# Shaping a minibinder against a PIN domain protein

The target, a PIN domain-containing protein from Candidatus Curtissbacteria: MLAFIDASVILAALGSKSGGSSQVLKLIKKRKFDGVTSQAVIEEVSRNAHKIKIAESEVSRLISISSLKVISAPASEEVEEYLDITAAKDAHVVASAIQSKAKVVITLDKKHLLSGKIKGLGILTPGEFLKNL

The starting design, an 89-residue minibinder: GLEDINEFAREVYDEIRDILESGDYDADTRDEVLDAIDLEILYFQIIINRIGDGEIEATGLTVDEARENLPVFRRHLQYLQRLRRRLQQ

Predicted starting complex, target first:
Amino acid sequence: MLAFIDASVILAALGSKSGGSSQVLKLIKKRKFDGVTSQAVIEEVSRNAHKIKIAESEVSRLISISSLKVISAPASEEVEEYLDITAAKDAHVVASAIQSKAKVVITLDKKHLLSGKIKGLGILTPGEFLKNL
Amino acid sequence: GLEDINEFAREVYDEIRDILESGDYDADTRDEVLDAIDLEILYFQIIINRIGDGEIEATGLTVDEARENLPVFRRHLQYLQRLRRRLQQ
């Protein structure tokens, strides 16, 4: 199974070693399932981490040890396909998840992604995902 | 340091207070406030966890400052979590 990891999950894992987001990343490291994210997500994580004085090296270290696959940011044409069904700021997540053929997006912020329910793509919190694993 | 932590919290609280007291905000503004609250929650989670893990140098606080202010940081976190729940209704 392939899961796409949203920025909120990576950010939460920086904040708590024992939470569901950290557990998701640990299971990816243990190869219990495959995780993917995009360079656009990593840039979003870095911008937010900077605002709260987290060194970019801490972000890089977390990504490196998680064994997440990192794909290129989606092209604007691919993002545009989803602007009608997701919030504009979240369309890149949906585009990348579909491009990578992920079965699920794991996120703590479902409300923007839920406004555009997408057939064949699950949207779960870390807690919901871990329950079904 | 401690002054930077207090300033960061004050800026977020002032913005939230001004919006909520106006009573006149749309869904986009509410989402911006929720995003700011979530980042502030993360900020305090990281500080609290680093103090608990003995990584106080990474917070920019002295040991005494961390000890004295840990209960304050926990109260900020609890308040922000309650505010988040109220705004998500």

The site centered on a hydrophobic patch formed by the target's Leu11, Ala12, Leu14, Gly15, Ile52 and Ile54. Around it lay polar residues, including Glu44, Asn48 and Glu58 on helices and Lys17, Lys53 and Lys89 on loops. The starting binder met this surface mainly with its second helix.

Nothing here was made or tested, and all structures and binding effects are predictions. Each trial mutated the best binder so far, called the reference.

## Trial 1: L34Q + L42R

On the binder's second helix, Leu34 grazed target Lys111, while Leu42 packed against target Leu11 and Ile52. The pair was predicted to impair binding and was dropped. No reliable pose emerged. Pushing a charge into the hydrophobic patch was a plausible cause, though L34Q may have contributed.

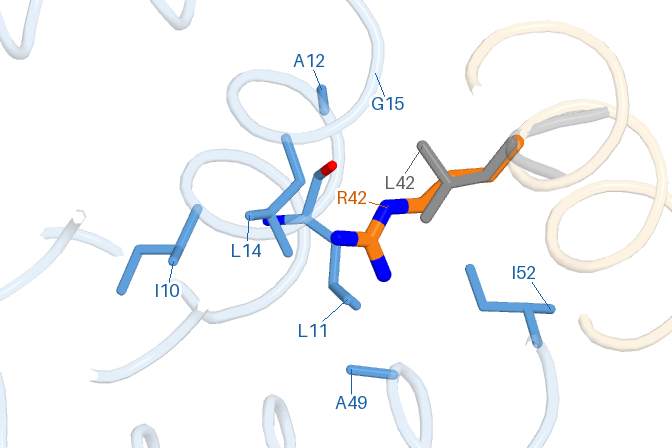
L42R near target Leu11 and Ile52, with the variant laid onto the reference pose (old side chain gray, new one orange, target residues blue). Throughout, dashed lines are the polar contacts of just the one model drawn; the text goes by what most predictions agree on, which may be fewer bonds.

## Trial 2: N49H + R50Y

Farther along that helix, Asn49 hydrogen-bonded to the backbone of target Gly15, and Arg50 formed a salt bridge with target Glu58. This variant was inferior by the score and was set aside. Its placement was uncertain, but tyrosine could not have replaced the charge that paired with Glu58.

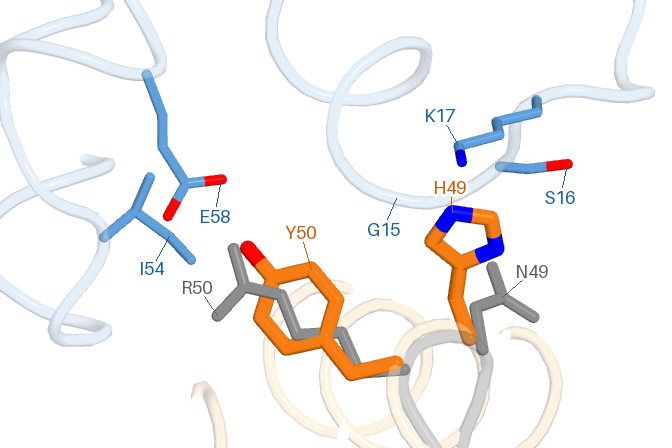
N49H + R50Y near target Gly15 and Glu58, with the variant laid onto the reference pose.

## Trial 3: L39R + Y43L

Leu39 lay against target Asn48, Lys51 and Ile52, and Tyr43, a helical turn away, touched Ile52. Predicted binding improved, making this the reference.

The pose shifted. Arg39 formed a salt bridge with target Glu44 and packed on Leu11 and Asn48, while Leu43 took over the surface that Leu39 had covered. The pair seemed to divide the work, with a charge at the polar rim and a compact hydrophobe beside the patch, although neither mutation was tried alone.

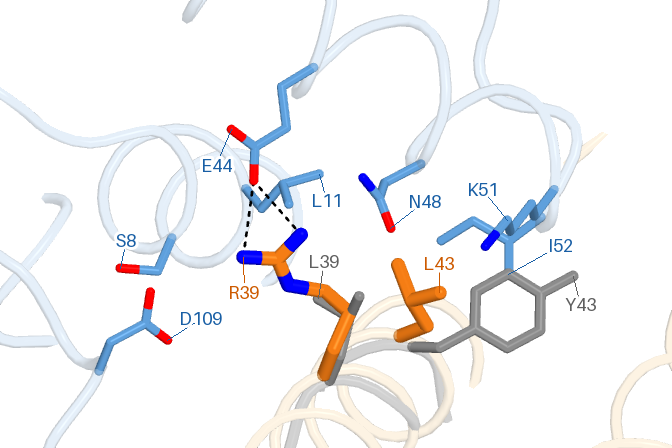
L39R + Y43L near target Glu44, Asn48 and Ile52, with the old binder laid onto the new pose.

## Trial 4: L43M + R50A

Leu43 now covered target Asn48, Lys51 and Ile52. Arg50 reached target Glu58, Ile54 and the backbone of Leu14. The variant was far inferior by the score and was discarded. No dependable pose was found. Alanine was too short for arginine's contacts, and flexible methionine may have fitted less snugly than leucine.

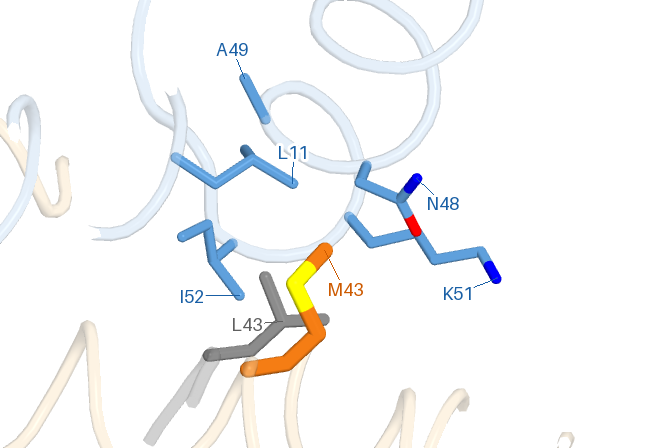
L43M beside target Asn48, Lys51 and Ile52.

## Trial 5: R39V + I46A

Arg39 paired with target Glu44, and Ile46, in the middle of the binding face, rested on target Leu11, Gly15 and Ile52. Shrinking both was predicted to impair binding severely, so the reference stayed. The model could not place the variant with confidence, perhaps because a salt bridge and central packing were removed together.

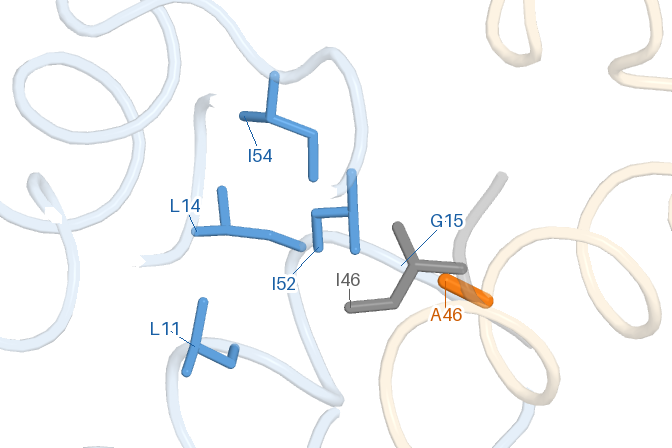
I46A facing target Leu11, Gly15 and Ile52.

## Trial 6: G1K + I47Y

Gly1, at the binder's N-terminus, brushed target Lys53, and Ile47 on the second helix brushed target Ile52. The result was much inferior by the score and was not kept. It had no trustworthy pose. Charge repulsion or crowding by the ring was possible, but such faint original contacts explained little.

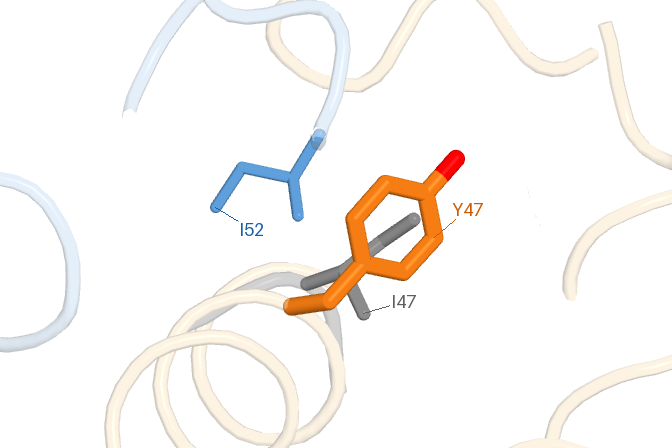
I47Y next to target Ile52.

## Trial 7: G60D

Gly60, in the loop after the binder's second helix, made only glancing contact with target Lys53. This mutation was predicted to improve binding and was carried forward.

Asp60 made a backbone-to-backbone hydrogen bond with target Lys53 and packed on Ala55. Elsewhere, binder Arg39 gained a salt bridge with target Asp109, while binder Asp35 lost one with Lys89. Replacing flexible glycine may have steadied the binder's loop against the target's.

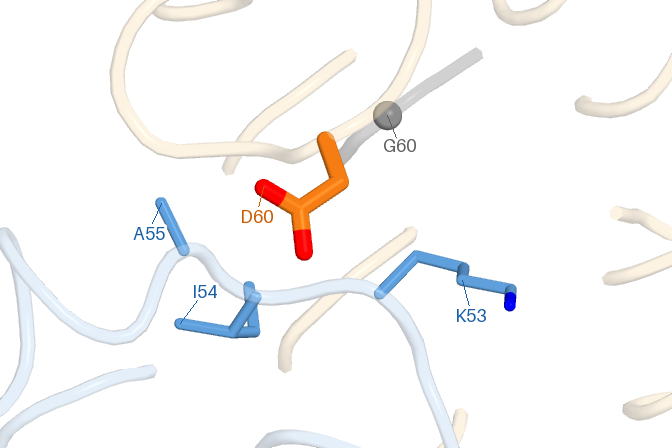
G60D alongside target Lys53, Ile54 and Ala55.

## Trial 8: T59D + D60K

In the same loop, Thr59 skimmed target residues 53 to 55, and Asp60 held its new backbone bond. The score was essentially unchanged, and the reference stood. Neither new residue kept a steady contact, but binder Asp35 regained target Lys89, which may have offset the loss.

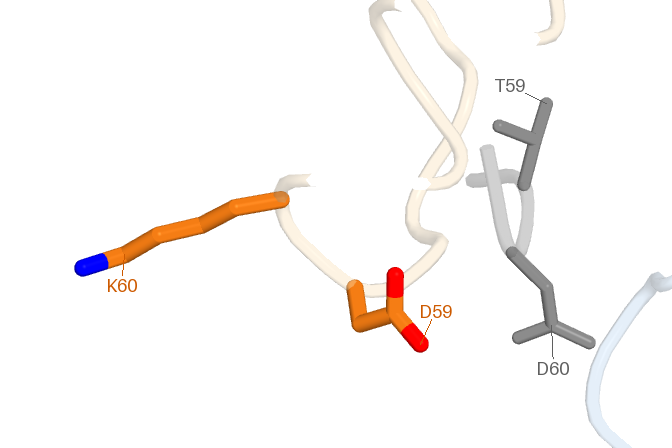
T59D + D60K, with the old binder laid onto the new pose and no target residue near enough to draw.

## Trial 9: L34M + I46M

Leu34 had no lasting contact, whereas Ile46 touched target Leu11, Leu14, Gly15, Ile52 and Ile54. The two methionines were predicted to impair binding greatly and were rejected. Met34 stayed clear of the target, and Met46 kept the old partners except Ile52. A branched side chain may suit position 46 better, though the contacts hardly accounted for so large a drop.

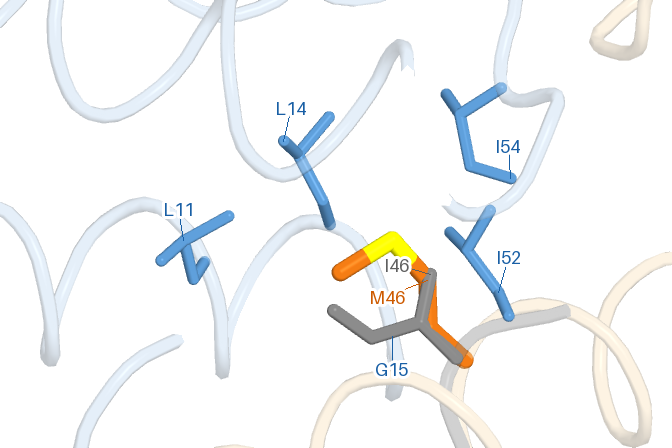
I46M among target Leu11, Leu14, Gly15, Ile52 and Ile54.

## Trial 10: I46V + D60I

Ile46 spanned the hydrophobic patch, and Asp60 touched target Lys53 and Ala55. Predicted binding held about level, leaving the reference in place. Val46 retained target Leu14, Gly15 and Ile52, while Ile60 kept the backbone bond and packed on Lys53. That bond evidently did not require an acidic side chain.

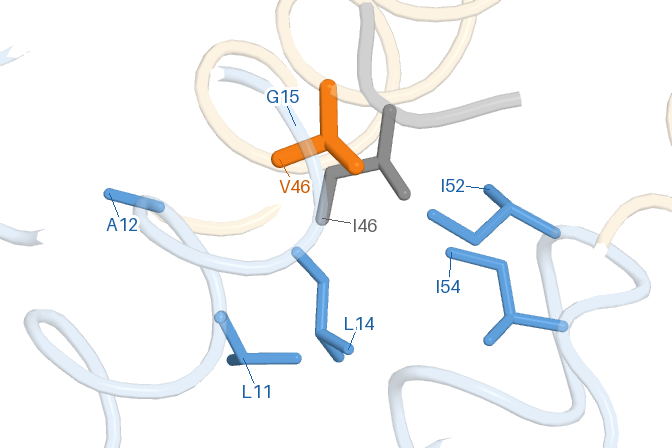
I46V near target Leu14, Gly15 and Ile52.

## Trial 11: I5V

Ile5, on the binder's first helix, packed against target Ile52 and Lys53. Trimming it made little difference to the score, and the mutation was not adopted. Val5 touched only Lys53, suggesting that this peripheral contact with Ile52 mattered little.

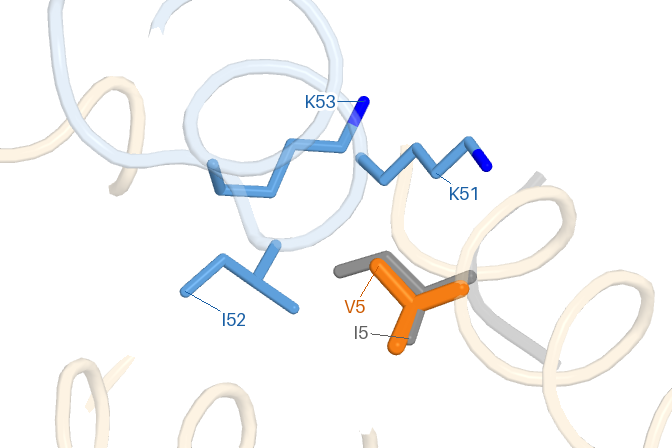
I5V beside target Ile52 and Lys53.

## Trial 12: I47K + E55K

Ile47 lightly touched target residues 52 to 54, and the loop residue Glu55 formed a salt bridge with target Lys17. The double lysine variant was inferior by the score and went no further. Binder Lys47 found no steady partner, and binder Lys55 sat near target Lys17. Turning attraction into repulsion probably contributed.

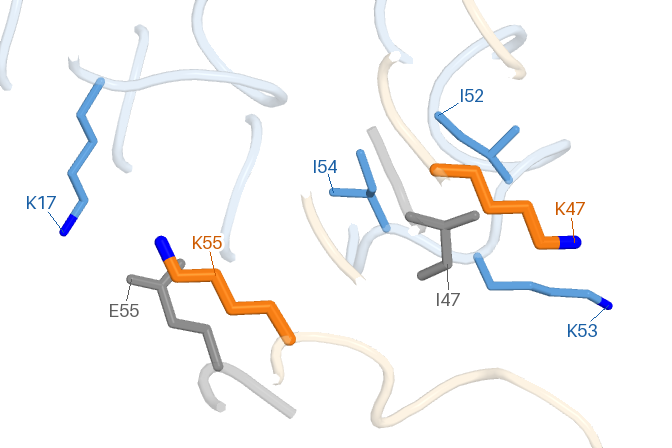
I47K + E55K near target Lys17, Ile52 and Lys53.

## Trial 13: D4S + L61Y

Both positions met target Lys53: Asp4 through a salt bridge from the first helix, and Leu61 by packing from the loop. Together, the mutations were predicted to improve binding, and they entered the reference.

Ser4 only grazed Lys53, while Tyr61 packed against it. Binder Arg39 also gained a hydrogen bond to target Asn48. An aromatic ring can lie well along lysine's hydrocarbon stem, which may have outweighed the lost salt bridge, but the two effects were not separated.

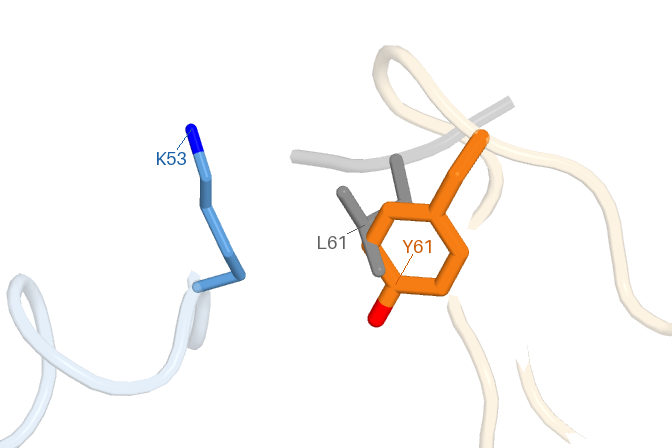
L61Y next to target Lys53.

## Trial 14: L43F + I46A

Leu43 sat on target Asn48, Lys51 and Ile52, and Ile46 on target Leu11, Gly15 and Ile52. A steep loss of binding was predicted, and the pair was abandoned. No convincing pose remained. Extra bulk at one position apparently could not make up for a hollow at the other, and may itself have interfered.

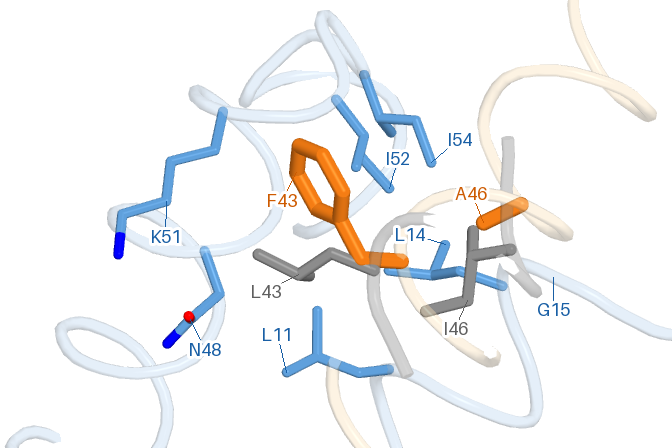
L43F + I46A near target Leu11, Gly15, Asn48 and Ile52.

## Trial 15: L43Y

This mutation restored the starting tyrosine where Leu43 met target Asn48, Lys51 and Ile52. It proved far inferior by the score, so leucine stayed.

Tyr43 kept those partners and even hydrogen-bonded to Asn48. However, binder Arg39 lost its interactions with target Glu44 and Leu11, and its own hydrogen bond to Asn48. The ring that had coexisted with Leu39 seemed to displace the arginine.

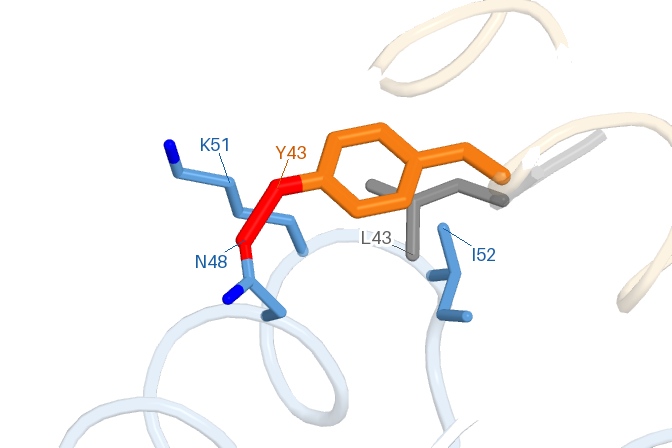
L43Y against target Asn48, Lys51 and Ile52.

## Trial 16: N49L + D60Y

Asn49 by now barely reached target Gly15 and Ser16, while Asp60 formed a salt bridge with target Lys53. The variant was superior by the score and became the reference.

Leu49 packed on target Gly15, and Tyr60 on Lys53 and Ala55. Glycine leaves backbone exposed for a hydrophobic side chain to cover, and the ring offered the target's loop a broad surface. Either mutation, or both, could have produced the gain.

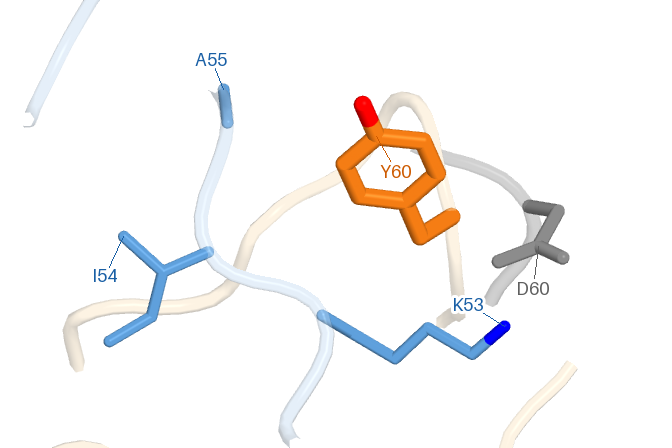
D60Y alongside target Lys53, Ile54 and Ala55.

## Trial 17: L42N + I46V

Leu42 covered target Ser8, Leu11 and Ala12, with Ile46 next to it on target Leu11, Gly15 and Ile52. The change was predicted to impair binding sharply and was not retained. Asn42 scarcely touched Leu11, Val46 lost Gly15, and binder Arg39 lost target Glu44. Since valine had been tolerated in trial 10, the polar asparagine was the likelier cause, although the background differed.

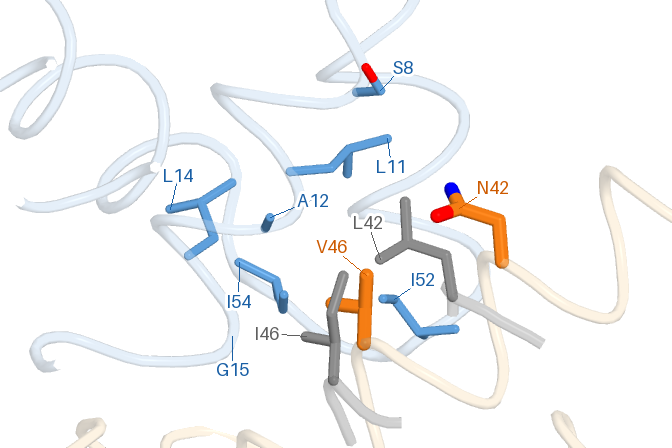
L42N + I46V near target Ser8, Leu11, Ala12 and Ile52.

## Trial 18: L42Y + R50W

Leu42 lay on target Ser8, Leu11 and Ala12, and Arg50 engaged target Leu14, Ile54 and Glu58. With two large rings, the design was far inferior by the score, and the reference remained. No pose could be trusted. Tyrosine may have crowded the patch, and tryptophan could not supply the salt bridge.

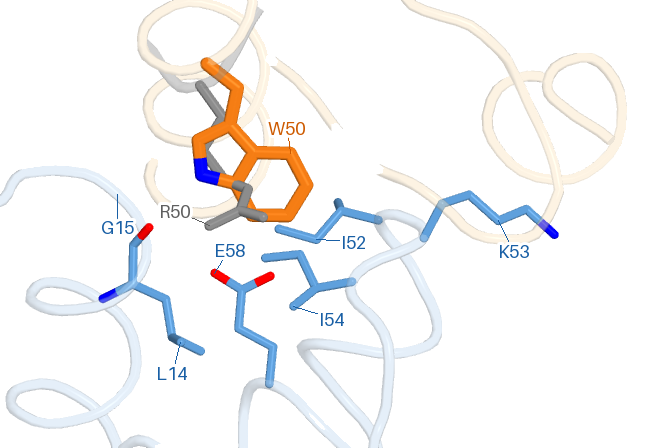
R50W near target Leu14, Ile54 and Glu58, with the variant laid onto the reference pose.

## Trial 19: Y61F

Tyr61 packed on target Lys53 from the binder's loop. Removing its hydroxyl was predicted to impair binding markedly, so tyrosine was kept. Phe61 only brushed Lys53, and binder Ile47 lost target Ile52. The hydroxyl may have helped position the ring, but the contacts did not explain the size of the effect.

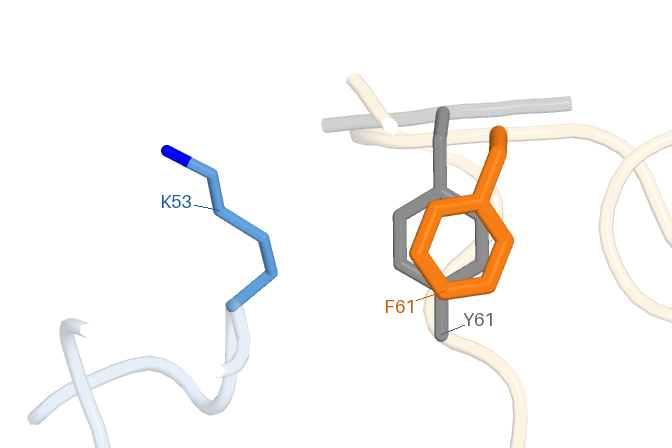
Y61F beside target Lys53.

## The resulting design

The best design came from trial 16: GLESINEFAREVYDEIRDILESGDYDADTRDEVLDAIDREILLFQIIILRIGDGEIEATYYTVDEARENLPVFRRHLQYLQRLRRRLQQ

It carried D4S, L39R, Y43L, N49L, G60Y and L61Y. It was far superior to the start by the score, with a confidently predicted interface.

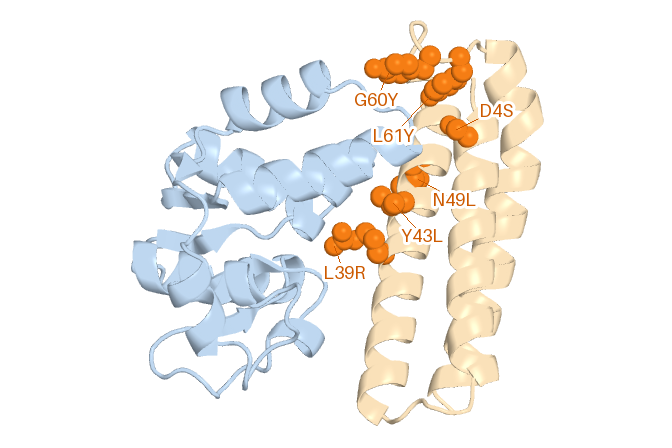
The whole final complex, with the target pale blue, the binder pale orange and side chains that differ from the start as orange spheres.

## What this target wants

The predictions favored a helix with medium-sized, branched hydrophobes at its center: binder Leu42, Leu43 and Ile46 over target Leu11, Ala12, Gly15 and Ile52. Arginines flanked this core, with Arg39 reaching target Glu44 and Arg50 reaching target Glu58. In the best model, binder Leu49 extended the cover over Gly15, and binder Asp35 and Asp38 paired with the basic patch of target Lys89 and Lys111.

At target Lys53, the predictions favored packing from binder Tyr60 and Tyr61, and salt bridges there appeared dispensable. Position 60 accepted varied side chains, whereas position 61 did not tolerate phenylalanine in place of tyrosine.

The clearest other thing to avoid was tyrosine at 43 alongside Arg39. On the evidence of paired mutations, the predictions also disfavored polar or bulky residues at 42, alanine or methionine at 46, the loss of either arginine, and a positive charge facing target Lys17.